# Shaping a minibinder against bacterial initiation factor IF-3

A tryptophan, the only one in the sequence, sits on a helix beside an exposed strand edge in bacterial translation initiation factor IF-3. The surface around it is the target of a 68-residue minibinder. All structures and binding outcomes described here are computed, not measured.

Target sequence: MRVIGEDGSQLGVLSKAEAIRAAQEAGLDLVEVSSSANPPVAKIVDWGKYNYQREKQLQKNRRNAKSNELKEMRFGLKIGGHDIDVKLSKICKFLDNGSKVKLSIVLRGRELAHKELAFELADKLLDKLGQDIAVDQQPQFAGKQLTMVIRSTKNA

Starting binder: SPEAAFELGREKARELGDGEPFIVIRPLRRLLAEEEEDDEDAEDALFLVIVVVEDDNGDRRTVEFPAN

Here is the predicted structure of the unmutated complex.
């Protein structure tokens, strides 16, 4: 196995017994970090310190991923079928990644007199998205936009 | 033996499922003196093996066991 010392120095390719002995003499642990490499890569480190730092980094990565939890997709009332399909595909990708999606249907000009059409489009979008969707915010107007918030119920 | 410890660690990693495995061998300090006259098949091992598997979501699974 290729062994990397505590200070990052490469100790070369050692047998498992030699690597363990080197870790023992340093008062440290031997950690195999890349078993898929040829030869496998190991480090001589304090596992407690290494593990703590890695756990903190994974927690930060989860928080950064959750900062993308609310995505917005905008629709015009006259959106065509192809553009609906493109936007729905993106919405599904956001939902699959664990994000919530805010759907906004923007009305313009004389369309504001026909708010029922915005609710009809919202229902159509929900029908196309299928049964694995929960609505966290029912469709409601905010100014000239009909907005709703959805999430996926299929968490694996 | 060191090889047996690593092999058992890899086996446990496969049992823990998909993910990136880390196999930790902690040499247990046994001495150089004669502490080994204690019945070592009963209690003491040469290594502590710690296996951690991290999946794509950052979730971790850990098992620890002694080995010789």
């Amino acid at each position: 196995m290729r062994v990397i010392g505590e200070d990052g120095s490469q100790l070369g390719v050692l047998s498992k017994a030699e690597a363990i002995r080197a870790a023992q003499e340093a008062g440290l642990d031997l950690v195999e970090v890349s078993s898929s490499a040829n030869p496998p890569v190991a480090k001589i480190v304090d596992w407690g310190k290494y593990n703590y730092q890695r756990e903190k980094q994974l927690q930060k990565n989860r928080r950064n991923a959750k900062s993308n939890e609310l995505k917005e997709m905008r629709f015009g009332l006259k959106i065509g079928g192809h553009d609906i399909d493109v936007k729905l595909s993106k919405i599904c990708k956001f939902l699959d990644n664990g994000s919530k999606v805010k759907l906004s249907i923007v009305l313009r000009g004389r369309e504001l007199a026909h708010k029922e059409l915005a609710f009809e489009l919202a229902d159509k979008l929900l029908d196309k998205l299928g049964q694995d969707i929960a609505v966290d915010q029912q469709p409601q107007f905010a100014g000239k936009q009909l907005t709703m918030v959805i999430r996926s119920t299929k968490n694996a | 033996s060191p090889e047996a410890a690593f092999e058992l660690g890899r086996e446990k990693a496969r049992e823990l499922g998909d993910g990136e495995p880390f196999i930790v061998i902690r040499p247990l300090r046994r001495l150089l003196a004669e502490e080994e006259e204690d019945d070592e098949d009963a209690e003491d091992a040469l290594f502590l093996v710690i296996v951690v598997v991290e999946d794509d979501n950052g979730d971790r699974r850990t098992v620890e066991f002694p080995a010789n």

The binder's first strand pairs with the target's backbone at Leu30 and Glu32, while its Val24 and Val52 rest against that tryptophan, Trp47. Its first helix covers the target's Lys16 and Ile20, and its third strand reaches the helix bearing the target's Arg54 and Arg62. Each mutant is built from, and compared with, the best design so far, called the incumbent. All swaps are in the binder.

## 1. P2K/R10I

P2K/R10I is predicted to weaken binding. In the first helix, Lys2 keeps proline's contacts with the target's Ala17 and Ile20 but not Lys16, and Ile10 cannot replace arginine's salt bridge to the target's Glu32. Farther away, the binder's Asp59 loses its bridge to the target's Arg62. Lost charge pairing may contribute, although neither swap is isolated.

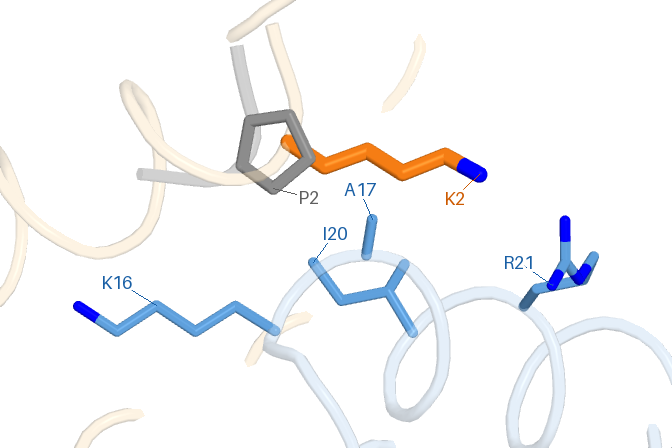
P2K beside the target's Lys16, Ala17, Ile20 and Arg21, with the old side chain gray, the new one orange and target residues blue. The close-ups each come from a single predicted structure, whose polar contacts are dashed; some don't hold up in repeat predictions, and the text doesn't count them.

## 2. E3Q/D59E

Predicted binding is essentially unchanged by E3Q/D59E, and the incumbent stays. Gln3 in the first helix hydrogen-bonds to the target's Lys16, which glutamate only grazed. On the third strand, the longer Glu59 gives up the salt bridge to the target's Arg62. The gain and loss may cancel, or both may be minor.

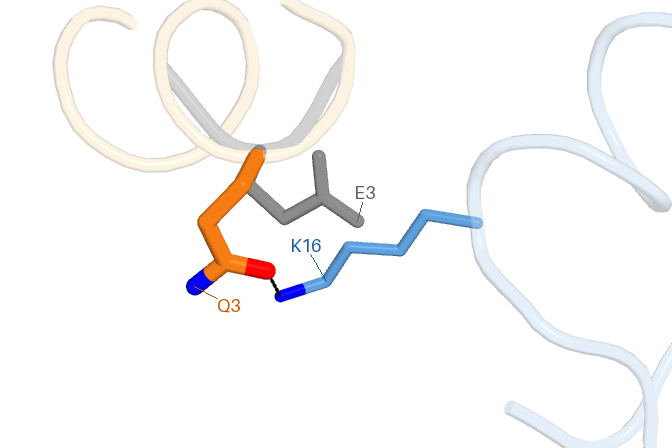
E3Q next to the target's Lys16.

## 3. F6H/G58Y

F6H/G58Y is a better predicted binder and becomes the incumbent. His6 in the first helix gives up phenylalanine's packing on the target's Ile20, Leu30 and Glu32, but keeps Met1 and Lys16 and hydrogen-bonds to Lys16 and Glu32. On the third strand, Tyr58 retains glycine's backbone hydrogen bond to the target's Arg62 and adds packing against Leu58, Asn61, Arg62 and Ala65. Either the polar ring's partners or the extra helix coverage could explain the gain.

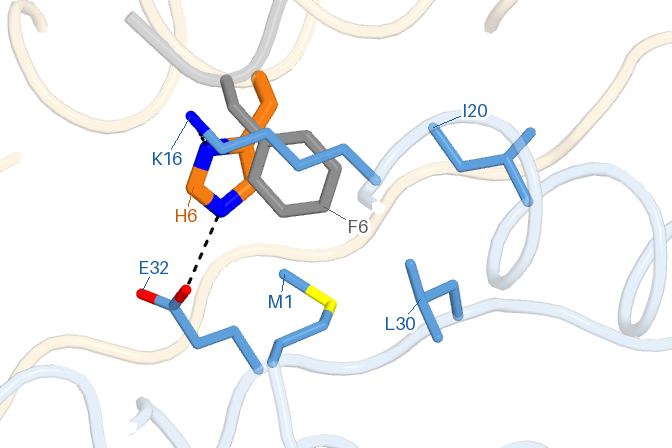
F6H among the target's Met1, Lys16, Ile20, Leu30 and Glu32.

## 4. R29N/R60E

R29N/R60E leaves expected affinity about level and is set aside. Neither residue at loop position 29 holds a steady target contact. On the third strand, Arg60 engaged the target's Asn51, Glu55 and Leu58, whereas Glu60 bridges to Arg54 and sits near the like-charged Glu55. The pose shifts, and the binder's Glu20 leaves the target's Arg54 for the backbone of Ser35 and Ser36. One set of polar contacts seems to substitute for another.

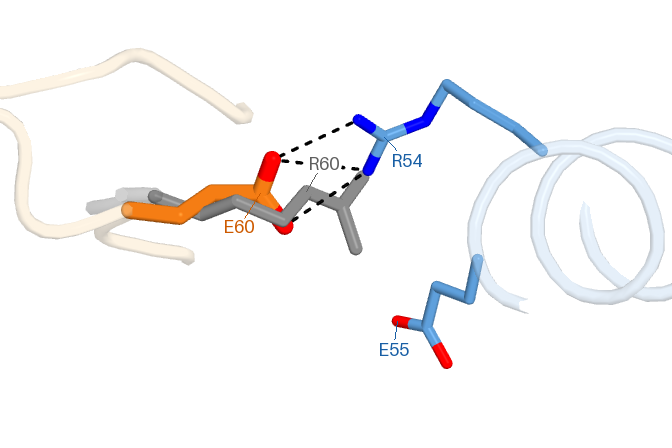
R60E near the target's Arg54 and Glu55, with the old binder laid onto the new pose.

## 5. S1G/E20R

S1G/E20R is expected to enhance affinity, and both swaps are carried forward. Position 1 has no lasting target contact in either form. On the first strand, Arg20 trades glutamate's salt bridge with the target's Arg54 for a hydrogen bond to the backbone of Val33. That bond may help secure the strand pairing, despite bringing a positive charge near Arg54, but its effect cannot be separated from S1G.

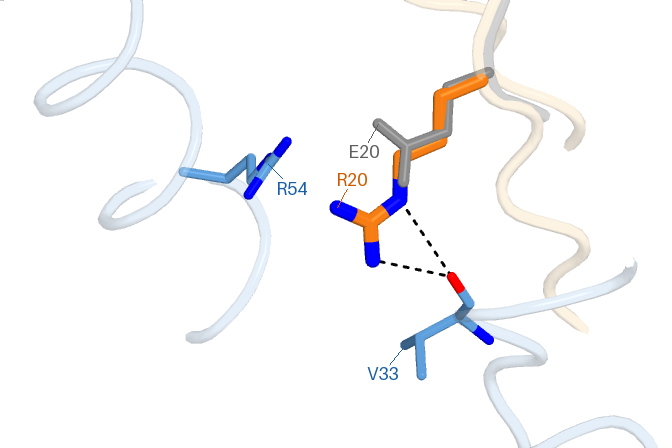
E20R with the target's Val33 and Arg54.

## 6. P2E/I25E/E54D

P2E/I25E/E54D is a far poorer predicted binder and is discarded. No reliable pose emerges, so only the old contacts can be read. The binder's Pro2 and Ile25 both packed on the target's Ile20, and glutamates would crowd that hydrophobic side chain with charge. Shortening Glu54 on the second strand might also strain its bridge to the target's Arg54.

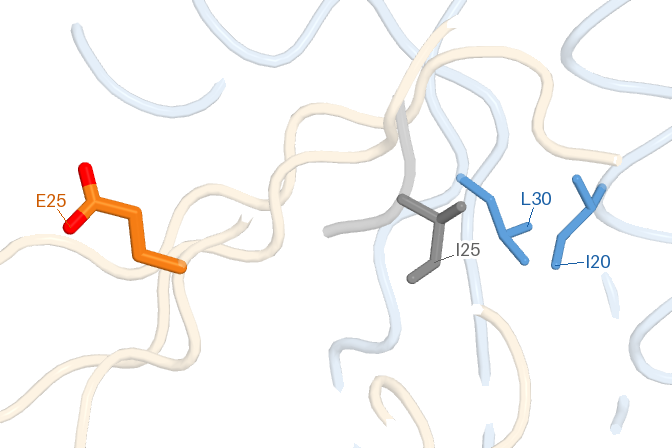
I25E by the target's Ile20 and Leu30, with the mutant laid onto the incumbent's pose.

## 7. R29N/E34S

With R29N/E34S, predicted binding holds steady and the incumbent remains. The backbone hydrogen bond that the binder's Arg29 now makes to the target's Gln24 disappears with asparagine, while position 34 stays clear of the target. These loop positions appear tolerant.

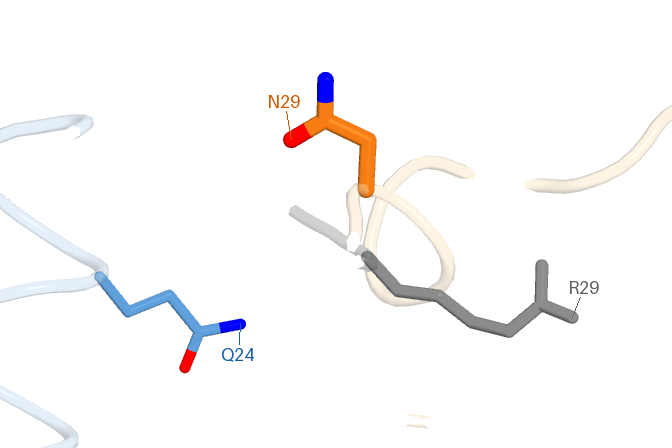
R29N near the target's Gln24.

## 8. E54V/R60E

E54V/R60E is a comparable predicted binder and is not retained. Val54 loses the salt bridge to the target's Arg54 and only brushes it and Leu58. Glu60 drops arginine's bonds to the target's Asn51 and Glu55 but forms its own bridge to Arg54, which plausibly compensates.

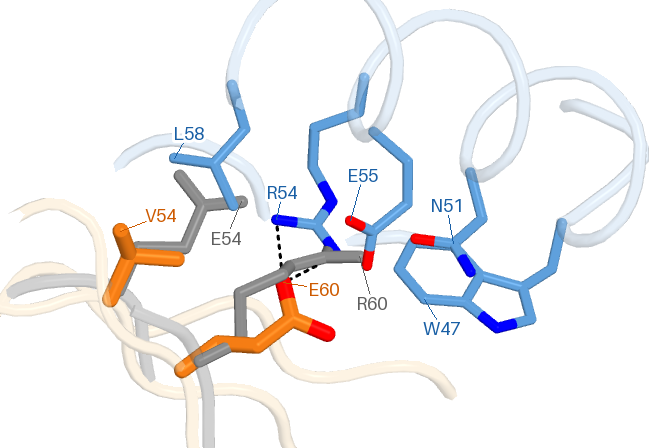
R60E and E54V with the target's Trp47, Asn51, Arg54, Glu55 and Leu58.

## 9. E3V/F22I/P27L

E3V/F22I/P27L is predicted to weaken binding sharply, leaving the incumbent in place. The complex cannot be modelled confidently. Previously, the binder's Glu3 touched the target's Lys16, Phe22 lay against Val33, Tyr50 and Arg54, and Pro27 met Gln24. Removing an aromatic ring and a rigid proline from the pairing strand could disturb its fit, though no single swap can be blamed.

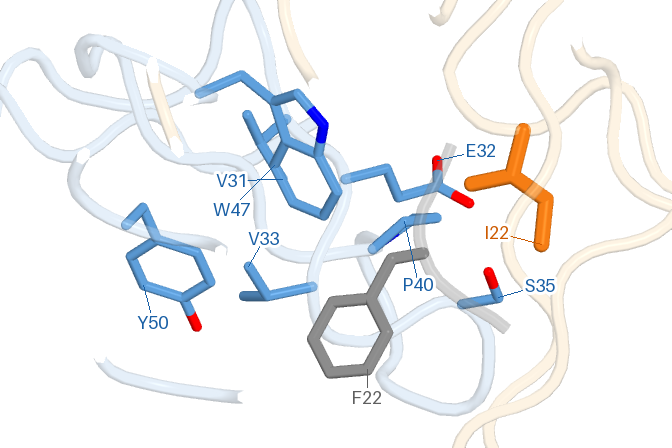
F22I near the target's Val33, Trp47 and Tyr50, with the mutant laid onto the incumbent's pose.

## 10. I23Y/R26E

I23Y/R26E is expected to reduce affinity greatly and is dropped. No dependable pose is found. Both swaps fall in the pairing strand, where Ile23 bonded backbone to backbone with the target's Glu32 and Arg26 bridged to Asp29. Glutamate would turn that attraction into repulsion, and the bulkier tyrosine may fit poorly against Glu32.

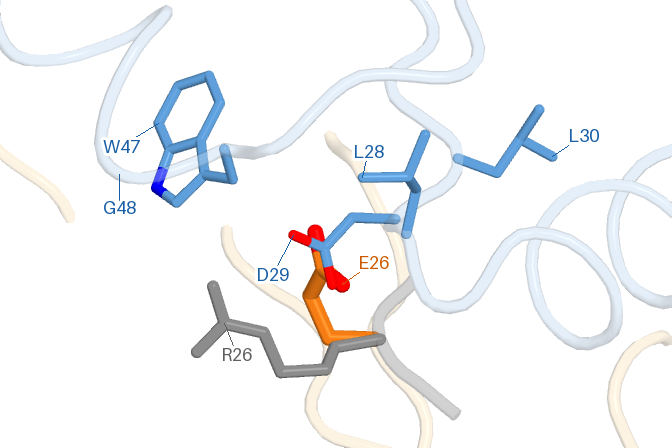
R26E near the target's Leu28, Asp29 and Trp47, with the mutant laid onto the incumbent's pose.

## 11. R10E/P27D

R10E/P27D makes little difference to predicted binding, so the incumbent stands. Glu10 finds a salt bridge with the target's Lys16 in place of arginine's with Glu32, whose charge it now shares. Asp27 keeps proline's packing on the target's Gln24 and adds a hydrogen bond. Position 10 apparently accepts either charge here, and proline is not indispensable at 27.

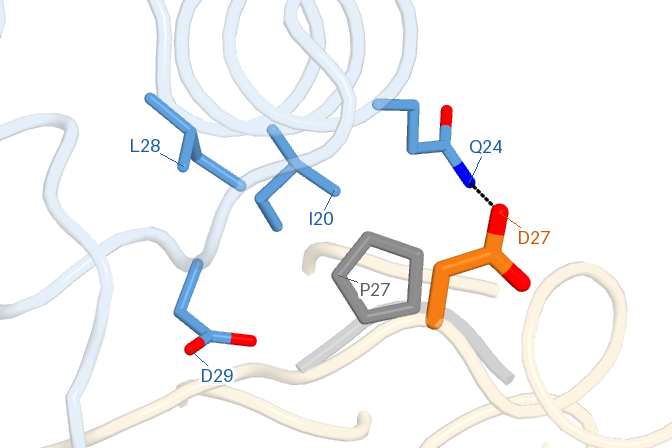
P27D with the target's Ile20, Gln24, Leu28 and Asp29.

## 12. R29N/E34S/R60E

R29N/E34S/R60E is predicted to strengthen binding and takes over as the incumbent. Asn29 hydrogen-bonds to the target's Gln24, replacing arginine's backbone bond, and Ser34 stays off the interface. Glu60 exchanges the target's Asn51 and Glu55 for a bridge to Arg54, which is no longer close to the binder's Arg20. A better charge balance around Arg54 may help, but mutant 8 shows that change without a gain. Each swap has appeared in a neutral mutant, and the contacts do not fully explain the combination.

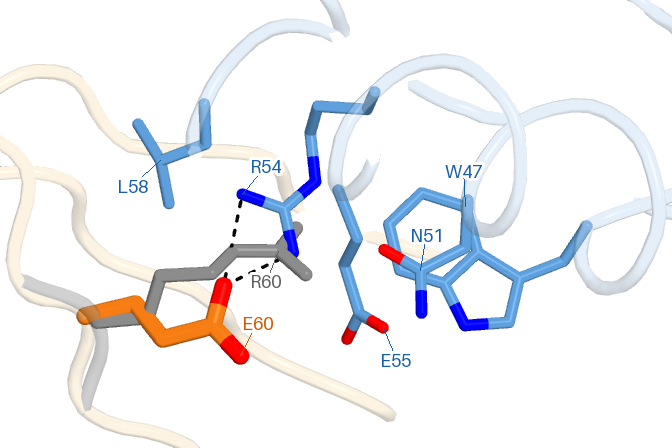
R60E with the target's Trp47, Asn51, Arg54, Glu55 and Leu58.

## 13. H6F/V63A

H6F/V63A is a poorer predicted binder and is not kept. Phe6 regains packing on the target's Ile20, Leu30 and Glu32 but loses histidine's hydrogen bond to Glu32. Together with mutant 3, this suggests that a polar ring suits this charged patch. However, V63A, on the third strand and away from the target, could affect the binder's fold.

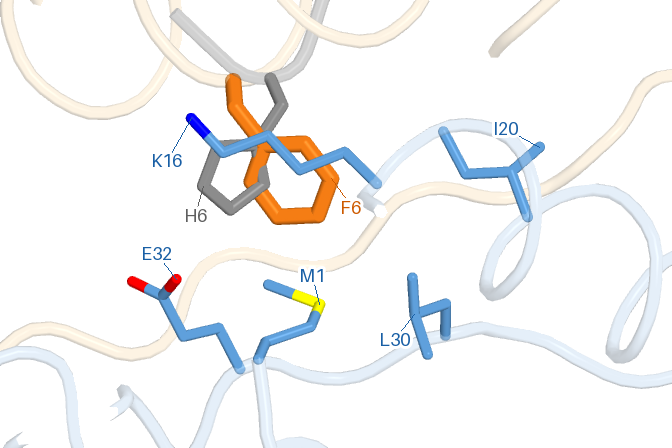
H6F among the target's Met1, Lys16, Ile20, Leu30 and Glu32.

## 14. D39E/A67V

Expected affinity falls steeply with D39E/A67V, and the incumbent is retained. The mutant has no trustworthy pose, yet neither Asp39 in a loop nor Ala67 on the third strand made steady target contact. The interface offers no explanation, though an effect on the binder's own structure is possible.

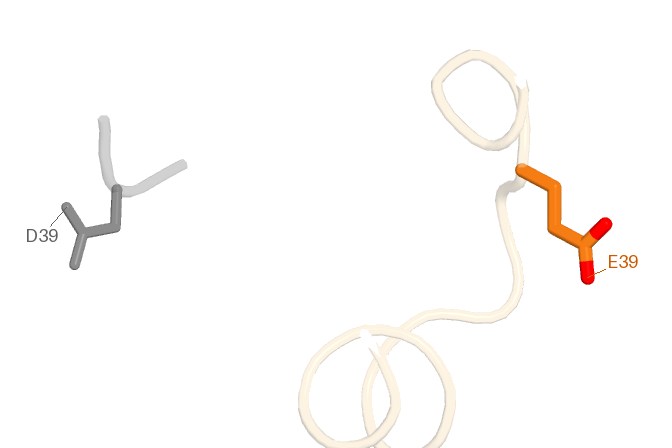
D39E, with the mutant laid onto the incumbent's pose and no target residue near enough to draw.

## 15. F22L/L46A/E54V

F22L/L46A/E54V is predicted to weaken binding and is set aside. Leu22 keeps the target's Val33 and Arg54 but touches Trp47 instead of Tyr50, and the binder's Arg20 loses its bond to Val33. Val54 forfeits its salt bridge, while position 46 on the second strand has no steady target contact. Since mutant 8 tolerated E54V, suspicion leans toward the lost aromatic ring or weaker internal packing from L46A.

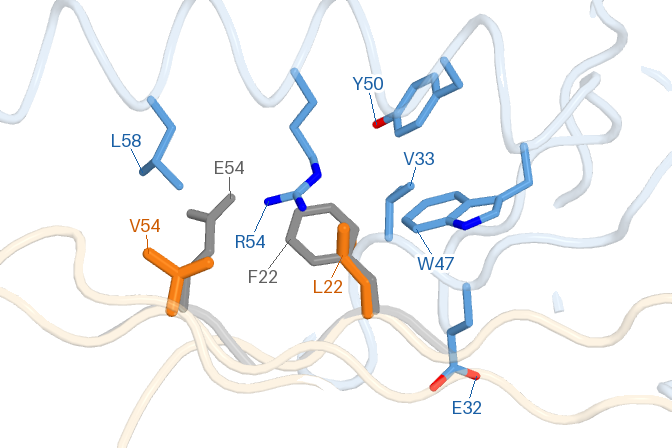
F22L and E54V with the target's Val33, Trp47, Tyr50, Arg54 and Leu58.

## 16. F22L/Y58G

F22L/Y58G is a much poorer predicted binder and does not replace the incumbent. Leu22 repeats its move from the target's Tyr50 to Trp47. Gly58 abandons tyrosine's packing along the target's helix from Leu58 to Ala65, scarcely reaching Arg62. The drop is larger than in mutant 15, which shares F22L, suggesting that Tyr58 contributes substantially.

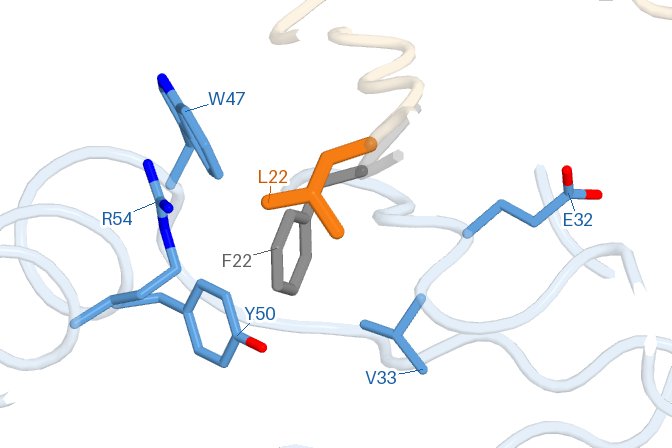
F22L with the target's Glu32, Val33, Trp47, Tyr50 and Arg54.

## 17. R26K/I50R

R26K/I50R is expected to reduce affinity severely and is rejected. Its pose is too uncertain to read. Lysine preserves the charge with which Arg26 met the target's Asp29, but not its hydrogen-bonding geometry. Arginine at 50, on the second strand, puts a charge where isoleucine packed on the target's Trp47. Either could be responsible.

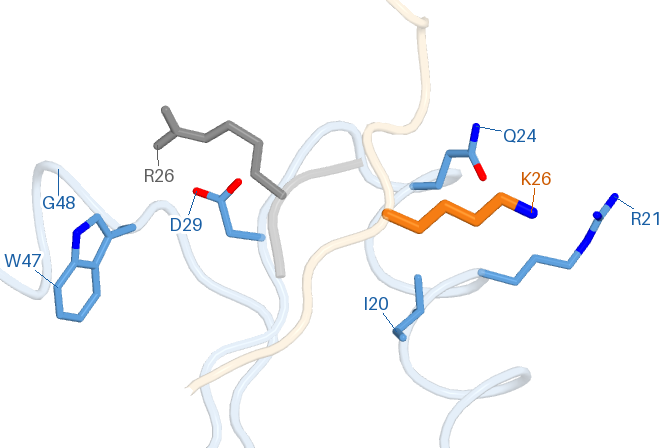
R26K near the target's Gln24, Asp29 and Trp47, with the mutant laid onto the incumbent's pose.

## The final design and what IF-3 favors

The best design is mutant 12, which carries S1G/F6H/E20R/R29N/E34S/G58Y/R60E. It has a confidently modelled interface and is a far better predicted binder than the starting design.

Final binder: GPEAAHELGREKARELGDGRPFIVIRPLNRLLASEEEDDEDAEDALFLVIVVVEDDNYDERTVEFPAN

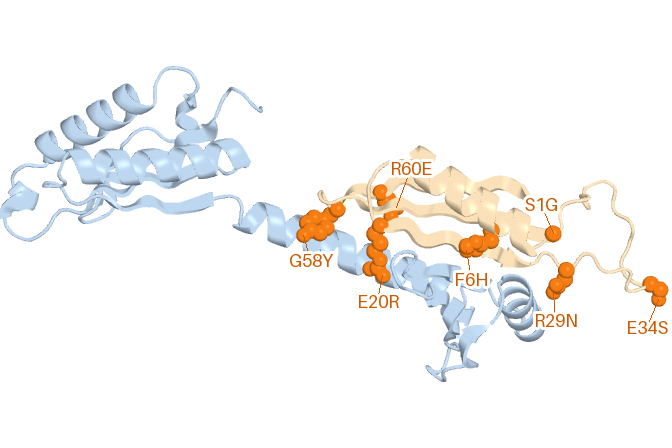
The final complex, with the target pale blue, the binder pale orange and side chains that differ from the start as orange spheres.

The predictions favor a binder whose Ile23 and Ile25 pair with the target's backbone at Glu32 and Leu30. Hydrophobic side chains flank this pairing: the binder's Pro2, Ile25 and Phe47 cover the target's Ile20, and its Val24, Ile50 and Val52 cover Trp47. Aromatic rings appear preferred at binder position 22, against Val33 and Tyr50, and at 58, along the helix bearing Arg62.

Around this core, the models favor the binder's His6 near the target's Glu32, Arg20 at the backbone of Val33, Arg26 opposite Asp29, and acidic residues at 54 and 60 facing Arg54. Binder positions 3, 10, 27, 29, 34 and 59 accept some polar alternatives.

Because every swap comes with others, the cautions remain inferences. The predictions argue against putting charge on the hydrophobic contacts with Ile20 or Trp47, replacing Arg26, shrinking the rings at 22 and 58, or assuming that positions away from the interface are free to change.